Q: One phenylalanine in a target helix touches all three binding loops of the starting nanobody. Which proteins are these?

A: The target is a bacterial DUF6922 domain-containing protein, or possibly one domain of it. Structures and binding effects alike are computational calls, drawn from a predicted interface rather than measured.

Q: Here is the target: MQPIKFNKKLFWDYEISEDDLKKEDFLIFYISKVLNNGTLKDVLEIPIELIEKYIDRLNLSSRVRKFWEWYLRMR

And the starting nanobody: QVQLQESGGGLVQAGGSLRLSCAASGNTSNILFMGWYRQAPGKEREFVAGILGGATDYADSVKGRFTISRDNAKNTVYLQMNSLKPEDTAVYYCAAVIYRPYDMYWGQGTQVTVSS

Structure prediction before any mutation:
């Protein structure tokens, strides 16, 4: 797995460590939070191949899902 | 909120080259994606090339012949089109996506015509 720079500010109501990102369910949760509510910098730190791998399992708002499904389909 | 202006289109013979430019203006601080699409008469608009962050992507039909690049200081992307073929004839559109709310903006297009 590619290293991901972790932004703890997105999880203000949770205790989340970098070891939690090794678990697949926490990784999916983290990516979902970043794509929905992260900064542009946070979004750009996520490898696109991880977004592609998990796209069907991410919990994304309608507009966010529409963009990423479009982008992934066109490449 | 974001305006896109294409330039650099024209008429060129097969085998020739053109360089398209797309300058973004307005609220450009949160551009997530910039890229190029094209539409030939009677066909749907199709993806040509794009930049998302530092990643570049190309349609299979243009790989090895076209190169996209970005000048962040000018908020401008370029499409260097080499080894042009008559099937590259189309109106080329610049597109940009602004991070949140993920809106897509289009330029008005620039005509590229490749004669045989």
């Amino acid at each position: 797995m590619q290293p991901i720079k972790f932004n703890k500010k997105l999880f203000w109501d949770y205790e989340i460590s970098e070891d939690d990102l090794k678990k697949e369910d926490f990784l999916i949760f983290y990516i979902s939070k970043v794509l929905n509510n992260g900064t542009l910098k946070d979004v750009l730190e996520i490898p696109i191949e991880l977004i592609e791998k998990y796209i069907d399992r991410l919990n994304l708002s309608s507009r966010v899902r529409k963009f990423w499904e479009w982008y992934l389909r066109m490449r | 909120q974001v305006q896109l202006q294409e330039s650099g289109g024209g008429l060129v013979q097969a085998g020739g080259s053109l360089r398209l430019s797309c300058a973004a203006s307005g609220n450009t601080s949160n551009i997530l994606f910039m890229g190029w699409y094209r539409q030939a008469p009677g066909k749907e608009r199709e993806f040509v090339a794009g930049i998302l962050g530092g990643a570049t992507d190309y349609a299979d039909s243009v790989k090895g012949r076209f190169t996209i690049s970005r000048d962040n200081a000018k908020n401008t992307v370029y499409l260097q089109m080499n080894s042009l073929k008559p099937e590259d004839t189309a109106v080329y559109y610049c597109a940009a996506v602004i991070y949140r709310p993920y809106d897509m903006y289009w330029g008005q297009g620039t005509q590229v015509t490749v004669s045989s």

Where do they meet?

A: On a mostly helical, greasy surface around that residue, the target's Phe67, with Trp68, Trp70 and Tyr71 nearby. Numbering runs sequentially along each chain, not by an antibody scheme. Replacements are always in the binder, and each variant is compared with the parent sequence, the best so far.

Q: What's the binding verdict on glycine 53 to arginine with aspartate 103 to serine?

A: Unfavorable: much weaker predicted binding, with no reliable pose. In the parent sequence, Gly53 in CDR2 grazes the target's Leu44, and Asp103 in CDR3 forms a salt bridge with its Arg63. A long, charged side chain may not fit at 53.

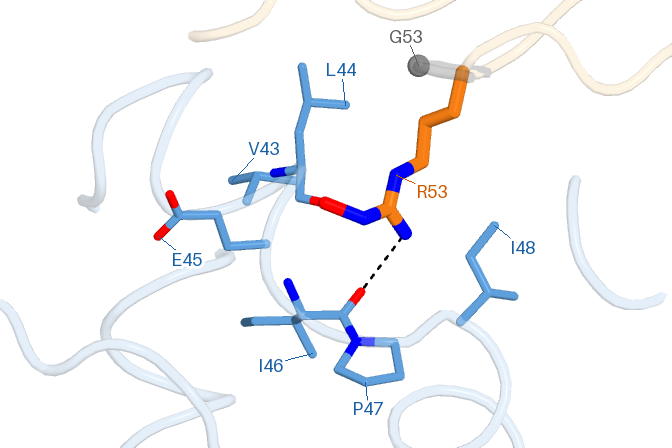
Glycine 53 to arginine near the target's Leu44 and Ile48, with the old side chain gray, the new one orange and target residues blue. Dashes in these pictures mark polar contacts in a single prediction; the text follows the consensus of the predictions, so the two can differ.

Q: How would you describe the impact of glycine 53 to glutamate with tyrosine 99 to phenylalanine?

A: Strongly negative, most likely; the pose is again uncertain. Tyr99 in CDR3 hydrogen-bonds to the target's Gly38 backbone and rests against its Thr39, Leu40 and Val43. Phenylalanine lacks the hydroxyl, though crowding at 53 could also be responsible.

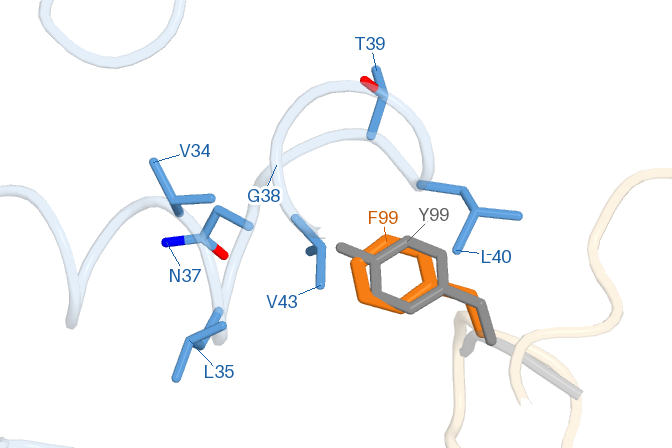
Tyrosine 99 to phenylalanine beside the target's Gly38, Thr39 and Leu40.

Q: Were the binder to carry tyrosine 99 to arginine and tyrosine 102 to tryptophan, how would it fare?

A: Likely far worse, with no dependable placement. Tyr102 in CDR3 lies against the target's Arg63, Val64 and Phe67 and bonds to its Leu35 backbone. Extra bulk there, or charge at 99, may disrupt the packing.

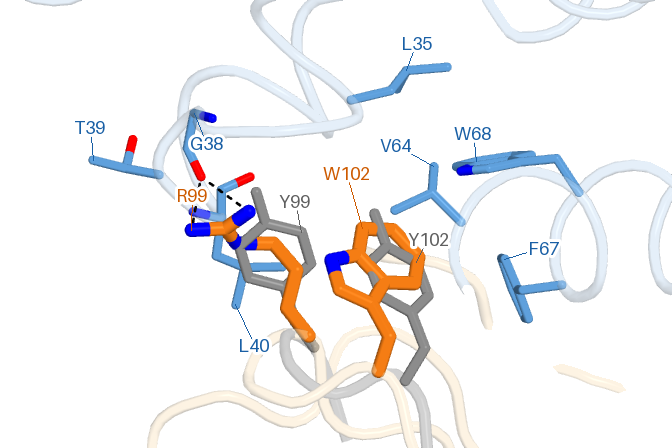
Tyrosine 99 to arginine and tyrosine 102 to tryptophan near the target's Leu40 and Phe67.

Q: Is aspartate 57 to arginine with aspartate 103 to arginine harmful or helpful?

A: Very helpful, by prediction, and this becomes the parent sequence. Salt bridges to the target's Arg75 and Arg63 disappear, and Arg103 finds no stable partner. But Arg57 in CDR2 lies along the target's Tyr71 and Leu72 and hydrogen-bonds to both backbones, which may outweigh the like charge of nearby Arg75.

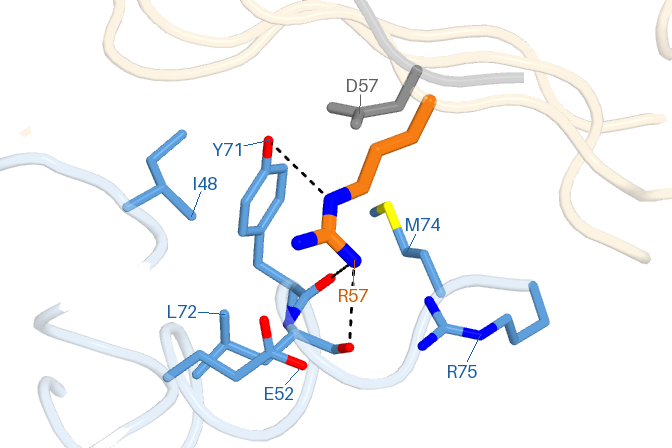
Aspartate 57 to arginine beside the target's Tyr71, Leu72 and Arg75.

Q: What's the verdict on leucine 52 to tyrosine, alanine 59 to tyrosine and tyrosine 102 to phenylalanine?

A: Unfavorable: much weaker predicted binding. Leu52 in CDR2 nestles against the target's Phe67, Trp68 and Tyr71; tyrosine leaves Phe67 and reaches its Leu44 and Ile48. The binder's Tyr59 makes no lasting contact, Phe102 lacks the old hydrogen bonds, and Arg57 loses two, perhaps because the larger ring at 52 displaces the loop.

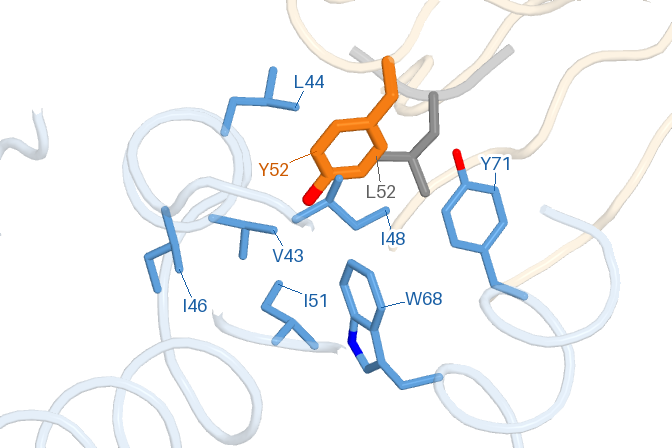
Leucine 52 to tyrosine among the target's Leu44, Ile48, Trp68 and Tyr71.

Q: What impact does tyrosine 99 to lysine with tyrosine 102 to histidine have?

A: Strongly negative, most likely, with no trustworthy pose. Both tyrosines cover largely nonpolar surface, which these more polar side chains probably suit poorly.

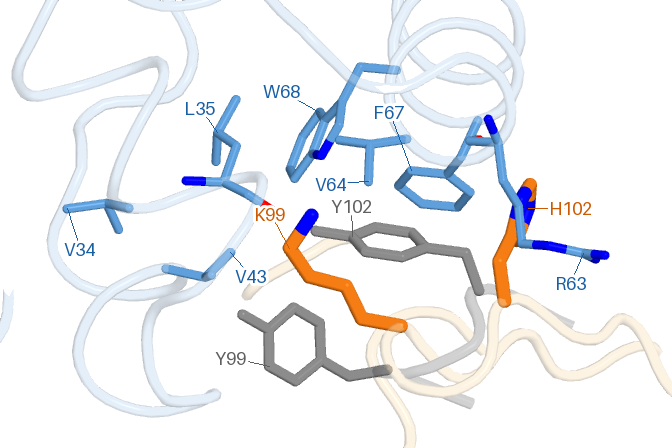
Tyrosine 99 to lysine and tyrosine 102 to histidine, overlaid on the parent sequence's pose near the target's Val43 and Phe67.

Q: How would the binder fare with asparagine 30 to serine, leucine 52 to isoleucine and tyrosine 102 to phenylalanine?

A: Likely better, and all three are carried forward. Ile52 keeps leucine's aromatic neighbors and adds the target's Ile48. Phe102 gives up hydrogen bonds to the target's Leu35 and Trp68 but stays on its Arg63, Val64 and Phe67, while position 30 still only brushes its Leu40. The binder's Arg57 trades a hydrogen bond for a salt bridge with the target's Glu52. No single replacement can take the credit.

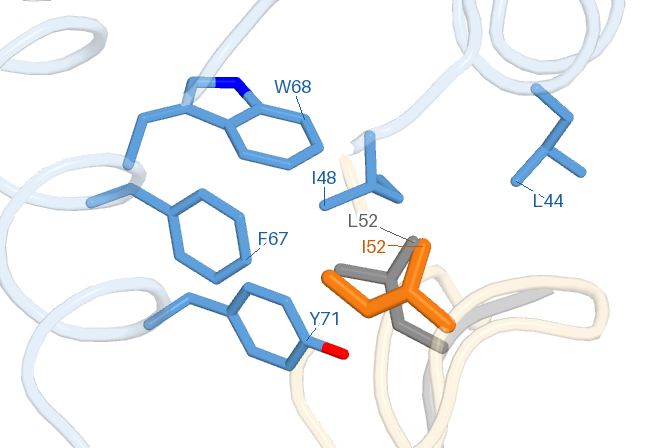
Leucine 52 to isoleucine among the target's Ile48, Phe67, Trp68 and Tyr71.

Q: Does leucine 32 to glutamate with phenylalanine 102 to proline help or harm?

A: It is predicted to harm greatly, leaving the pose unresolved. Leu32 in CDR1 sits against the target's Leu40 and Phe67, an unwelcoming place for a charge, and proline removes the ring at 102.

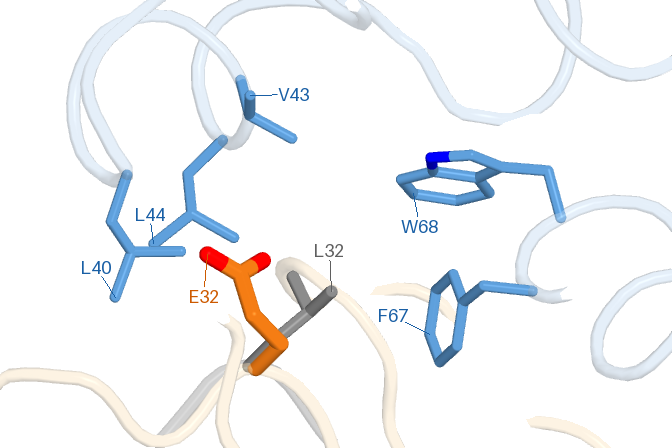
Leucine 32 to glutamate, overlaid on the parent sequence's pose near the target's Leu40 and Phe67.

Q: What's the verdict on phenylalanine 33 to leucine with valine 97 to threonine?

A: Unfavorable: weaker predicted binding. Phe33 in CDR1 spans the target's Trp70, Tyr71 and Met74; leucine swaps Met74 for Phe67. Val97 in CDR3 touches the target's Phe67 and Trp70, but threonine keeps only Phe67. A smaller side chain and a more polar one plausibly cover this patch less well.

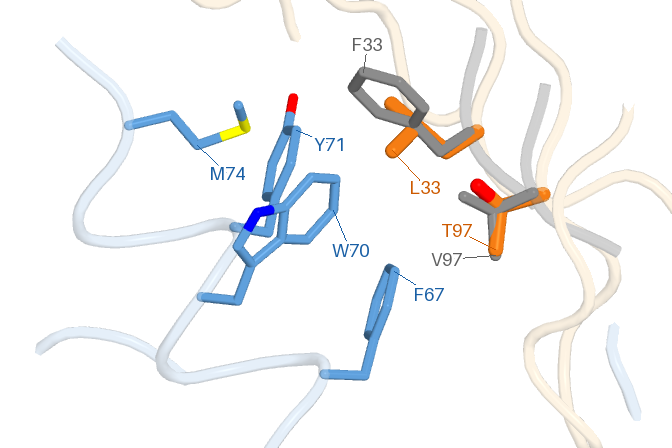
Phenylalanine 33 to leucine and valine 97 to threonine against the target's Phe67, Trp70, Tyr71 and Met74.

Q: How would you describe the impact of serine 29 to aspartate with alanine 55 to aspartate?

A: Positive, most likely, giving a new parent sequence. Position 29 in CDR1 skims the target's Leu40 either way. Asp55 in CDR2 keeps alanine's contact with the target's Ile48 and adds packing and hydrogen bonds with its Tyr71, making it the likelier contributor.

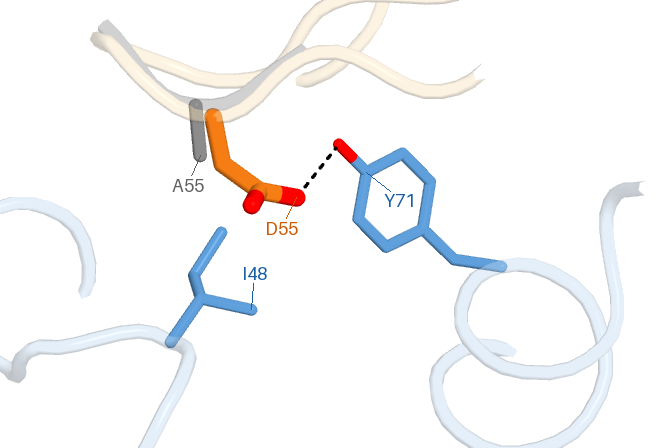
Alanine 55 to aspartate beside the target's Ile48 and Tyr71.

Q: How would it fare carrying glycine 54 to threonine, arginine 100 to proline and phenylalanine 102 to tyrosine?

A: Likely worse. Tyr102 regains its hydrogen bonds to the target's Leu35 and Trp68, but position 54 stays out of contact, Pro100 loses arginine's light touch on the target's Asn36 to Gly38, and the binder's Arg57 loses its salt bridge. Proline may also constrain CDR3 awkwardly.

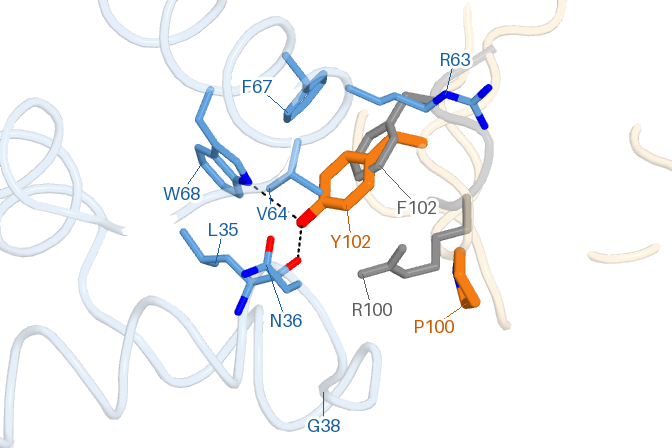
Phenylalanine 102 to tyrosine and arginine 100 to proline near the target's Leu35, Asn36 and Trp68.

Q: Is aspartate 29 to glycine with isoleucine 52 to phenylalanine harmful or helpful?

A: Very harmful, by prediction. Position 29 stays peripheral, while Phe52, like tyrosine earlier, abandons the target's Phe67 and reaches its Leu44. A ring seems too large to sit where isoleucine does.

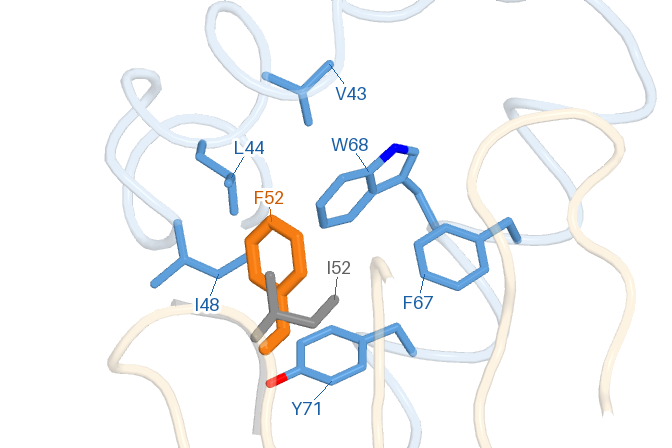
Isoleucine 52 to phenylalanine among the target's Leu44, Phe67 and Trp68.

Q: What's the verdict on leucine 32 to tyrosine, proline 101 to threonine and phenylalanine 102 to valine?

A: Unfavorable: much weaker predicted binding. Tyr32 adds the target's Val43 and a bond to its Leu40 backbone, but the binder's Tyr99 shifts off the target's Gly38, Thr39 and Leu40. Thr101 loses proline's glancing contact with the target's Arg63, and Val102 holds none of the ring's contacts.

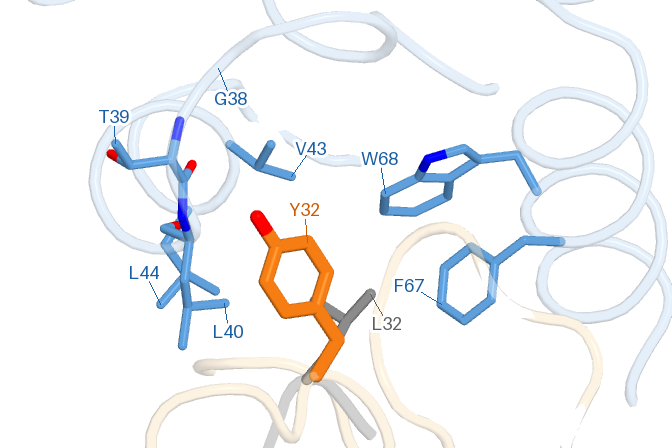
Leucine 32 to tyrosine near the target's Leu40, Val43 and Phe67.

Q: What impact does aspartate 29 to phenylalanine with leucine 32 to phenylalanine have?

A: Negative, most likely. Phe29 hardly reaches the target. Phe32 touches more than leucine does, adding the target's Val43, Leu44 and Trp68, yet the binder's Tyr99 again leaves its site. A ring at 32 may compete for that space.

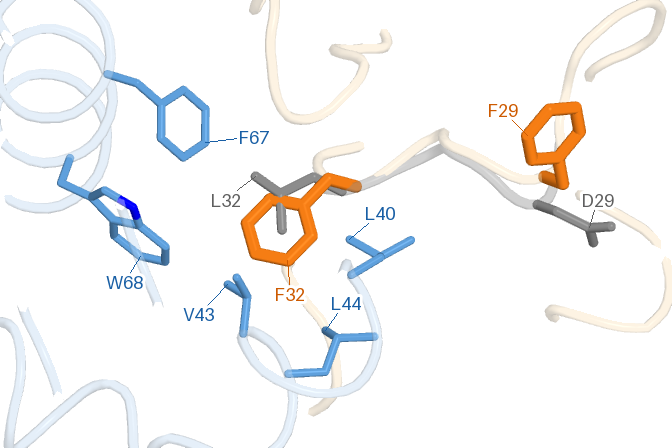
Leucine 32 to phenylalanine and aspartate 29 to phenylalanine near the target's Leu40, Val43 and Trp68.

Q: How would the binder fare with isoleucine 52 to tryptophan, tyrosine 99 to serine and proline 101 to tyrosine?

A: Likely far worse, with no convincing pose. Tryptophan may overfill isoleucine's space and serine strips away the ring at 99, while the role of Tyr101 is unclear.

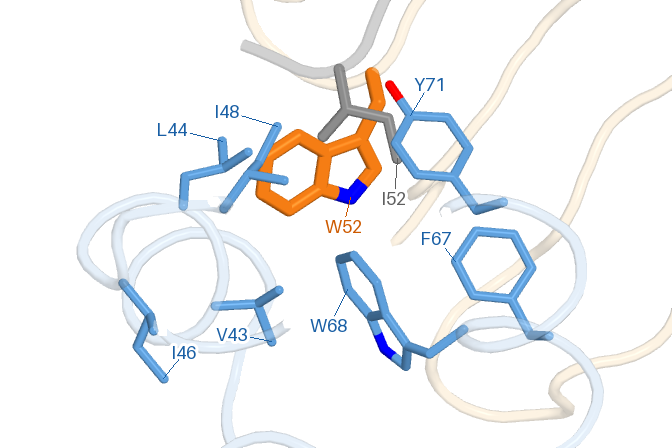
Isoleucine 52 to tryptophan among the target's Ile48, Phe67, Trp68 and Tyr71.

Q: Does isoleucine 52 to phenylalanine with valine 97 to leucine help or harm?

A: It is expected to harm greatly, and no clear pose emerges. Both original side chains touch the target's Phe67, so enlarging them may crowd it.

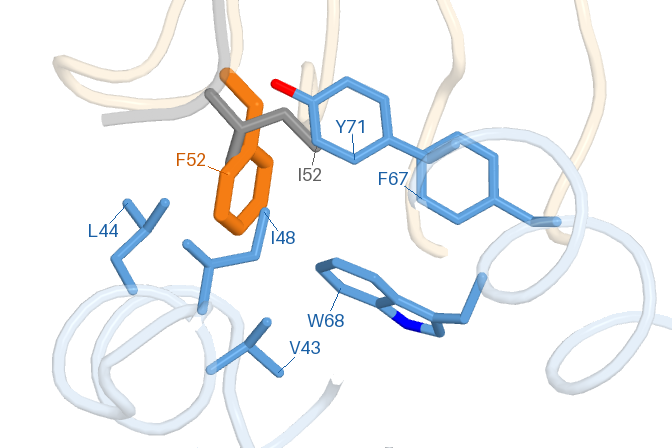
Isoleucine 52 to phenylalanine near the target's Phe67, Trp68 and Tyr71.

Q: What's the verdict on serine 30 to proline with arginine 57 to tyrosine?

A: Unfavorable: much weaker predicted binding and an uncertain pose. Tyrosine cannot reproduce arginine's salt bridge with the target's Glu52, and proline could distort CDR1 despite serine's marginal contact.

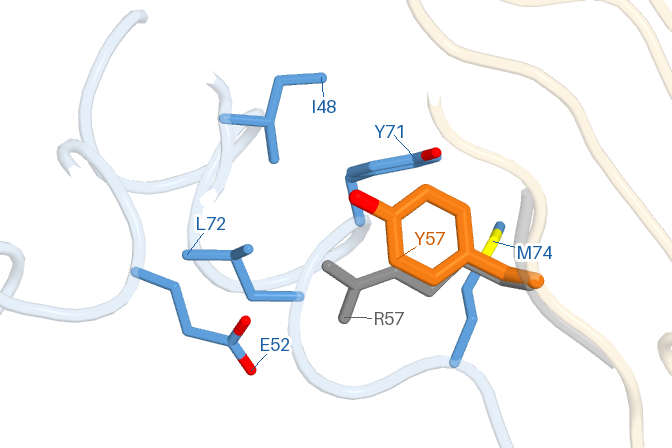
Arginine 57 to tyrosine, overlaid on the parent sequence's pose near the target's Glu52, Tyr71 and Leu72.

Q: How would you describe the impact of arginine 57 to lysine, arginine 100 to proline and phenylalanine 102 to tyrosine?

A: Negative, most likely. Lys57 keeps the charge and still touches the target's Tyr71 and Met74, but misses its Glu52 and Leu72. The binder's Pro100 again loses contact and Tyr102 regains its hydrogen bonds. That pair also appears in an earlier weaker variant, so lysine cannot be singled out.

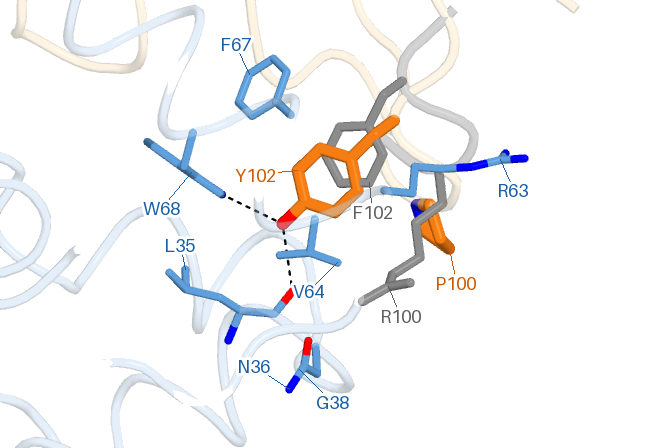
Phenylalanine 102 to tyrosine and arginine 100 to proline near the target's Leu35, Gly38 and Trp68.

Q: Which design comes out best overall?

A: The one carrying Asp29, Ser30, Ile52, Asp55, Arg57, Phe102 and Arg103. It is predicted to bind far better than the start, with a confidently modelled interface.

Its sequence is: QVQLQESGGGLVQAGGSLRLSCAASGNTDSILFMGWYRQAPGKEREFVAGIIGGDTRYADSVKGRFTISRDNAKNTVYLQMNSLKPEDTAVYYCAAVIYRPFRMYWGQGTQVTVSS

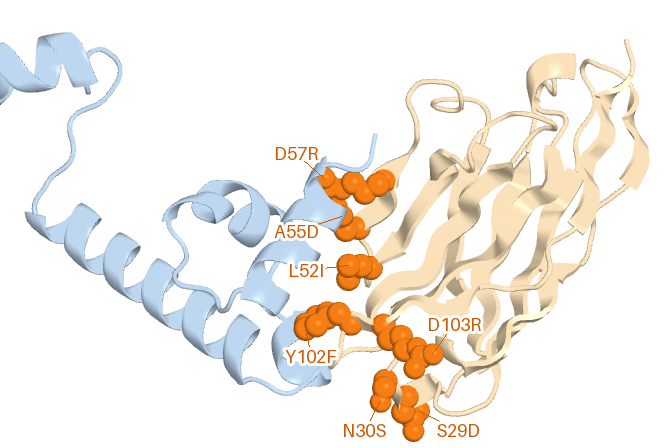
The final complex, with the target pale blue, the binder pale orange and side chains that differ from the start as orange spheres.

Q: What does this target want from a binder?

A: The predictions favor close-fitting nonpolar side chains around the target's Phe67, Trp70 and Tyr71: the binder's Leu32, Phe33, Ile52, Val97 and Phe102, supported by its Phe47 and Met104. At the edges, they favor tyrosine at 99, bonded to the target's Gly38 backbone, aspartate at 55, bonded to its Tyr71, and arginine at 57, reaching its Glu52 and Leu72. The starting salt bridges appear dispensable.

They disfavor rings at binder positions 32 and 52, charged side chains at 32, 53 and 99, proline at 100, and losing the ring at 33, 99 or 102. Because the replacements come in combinations, each of these preferences is an inference.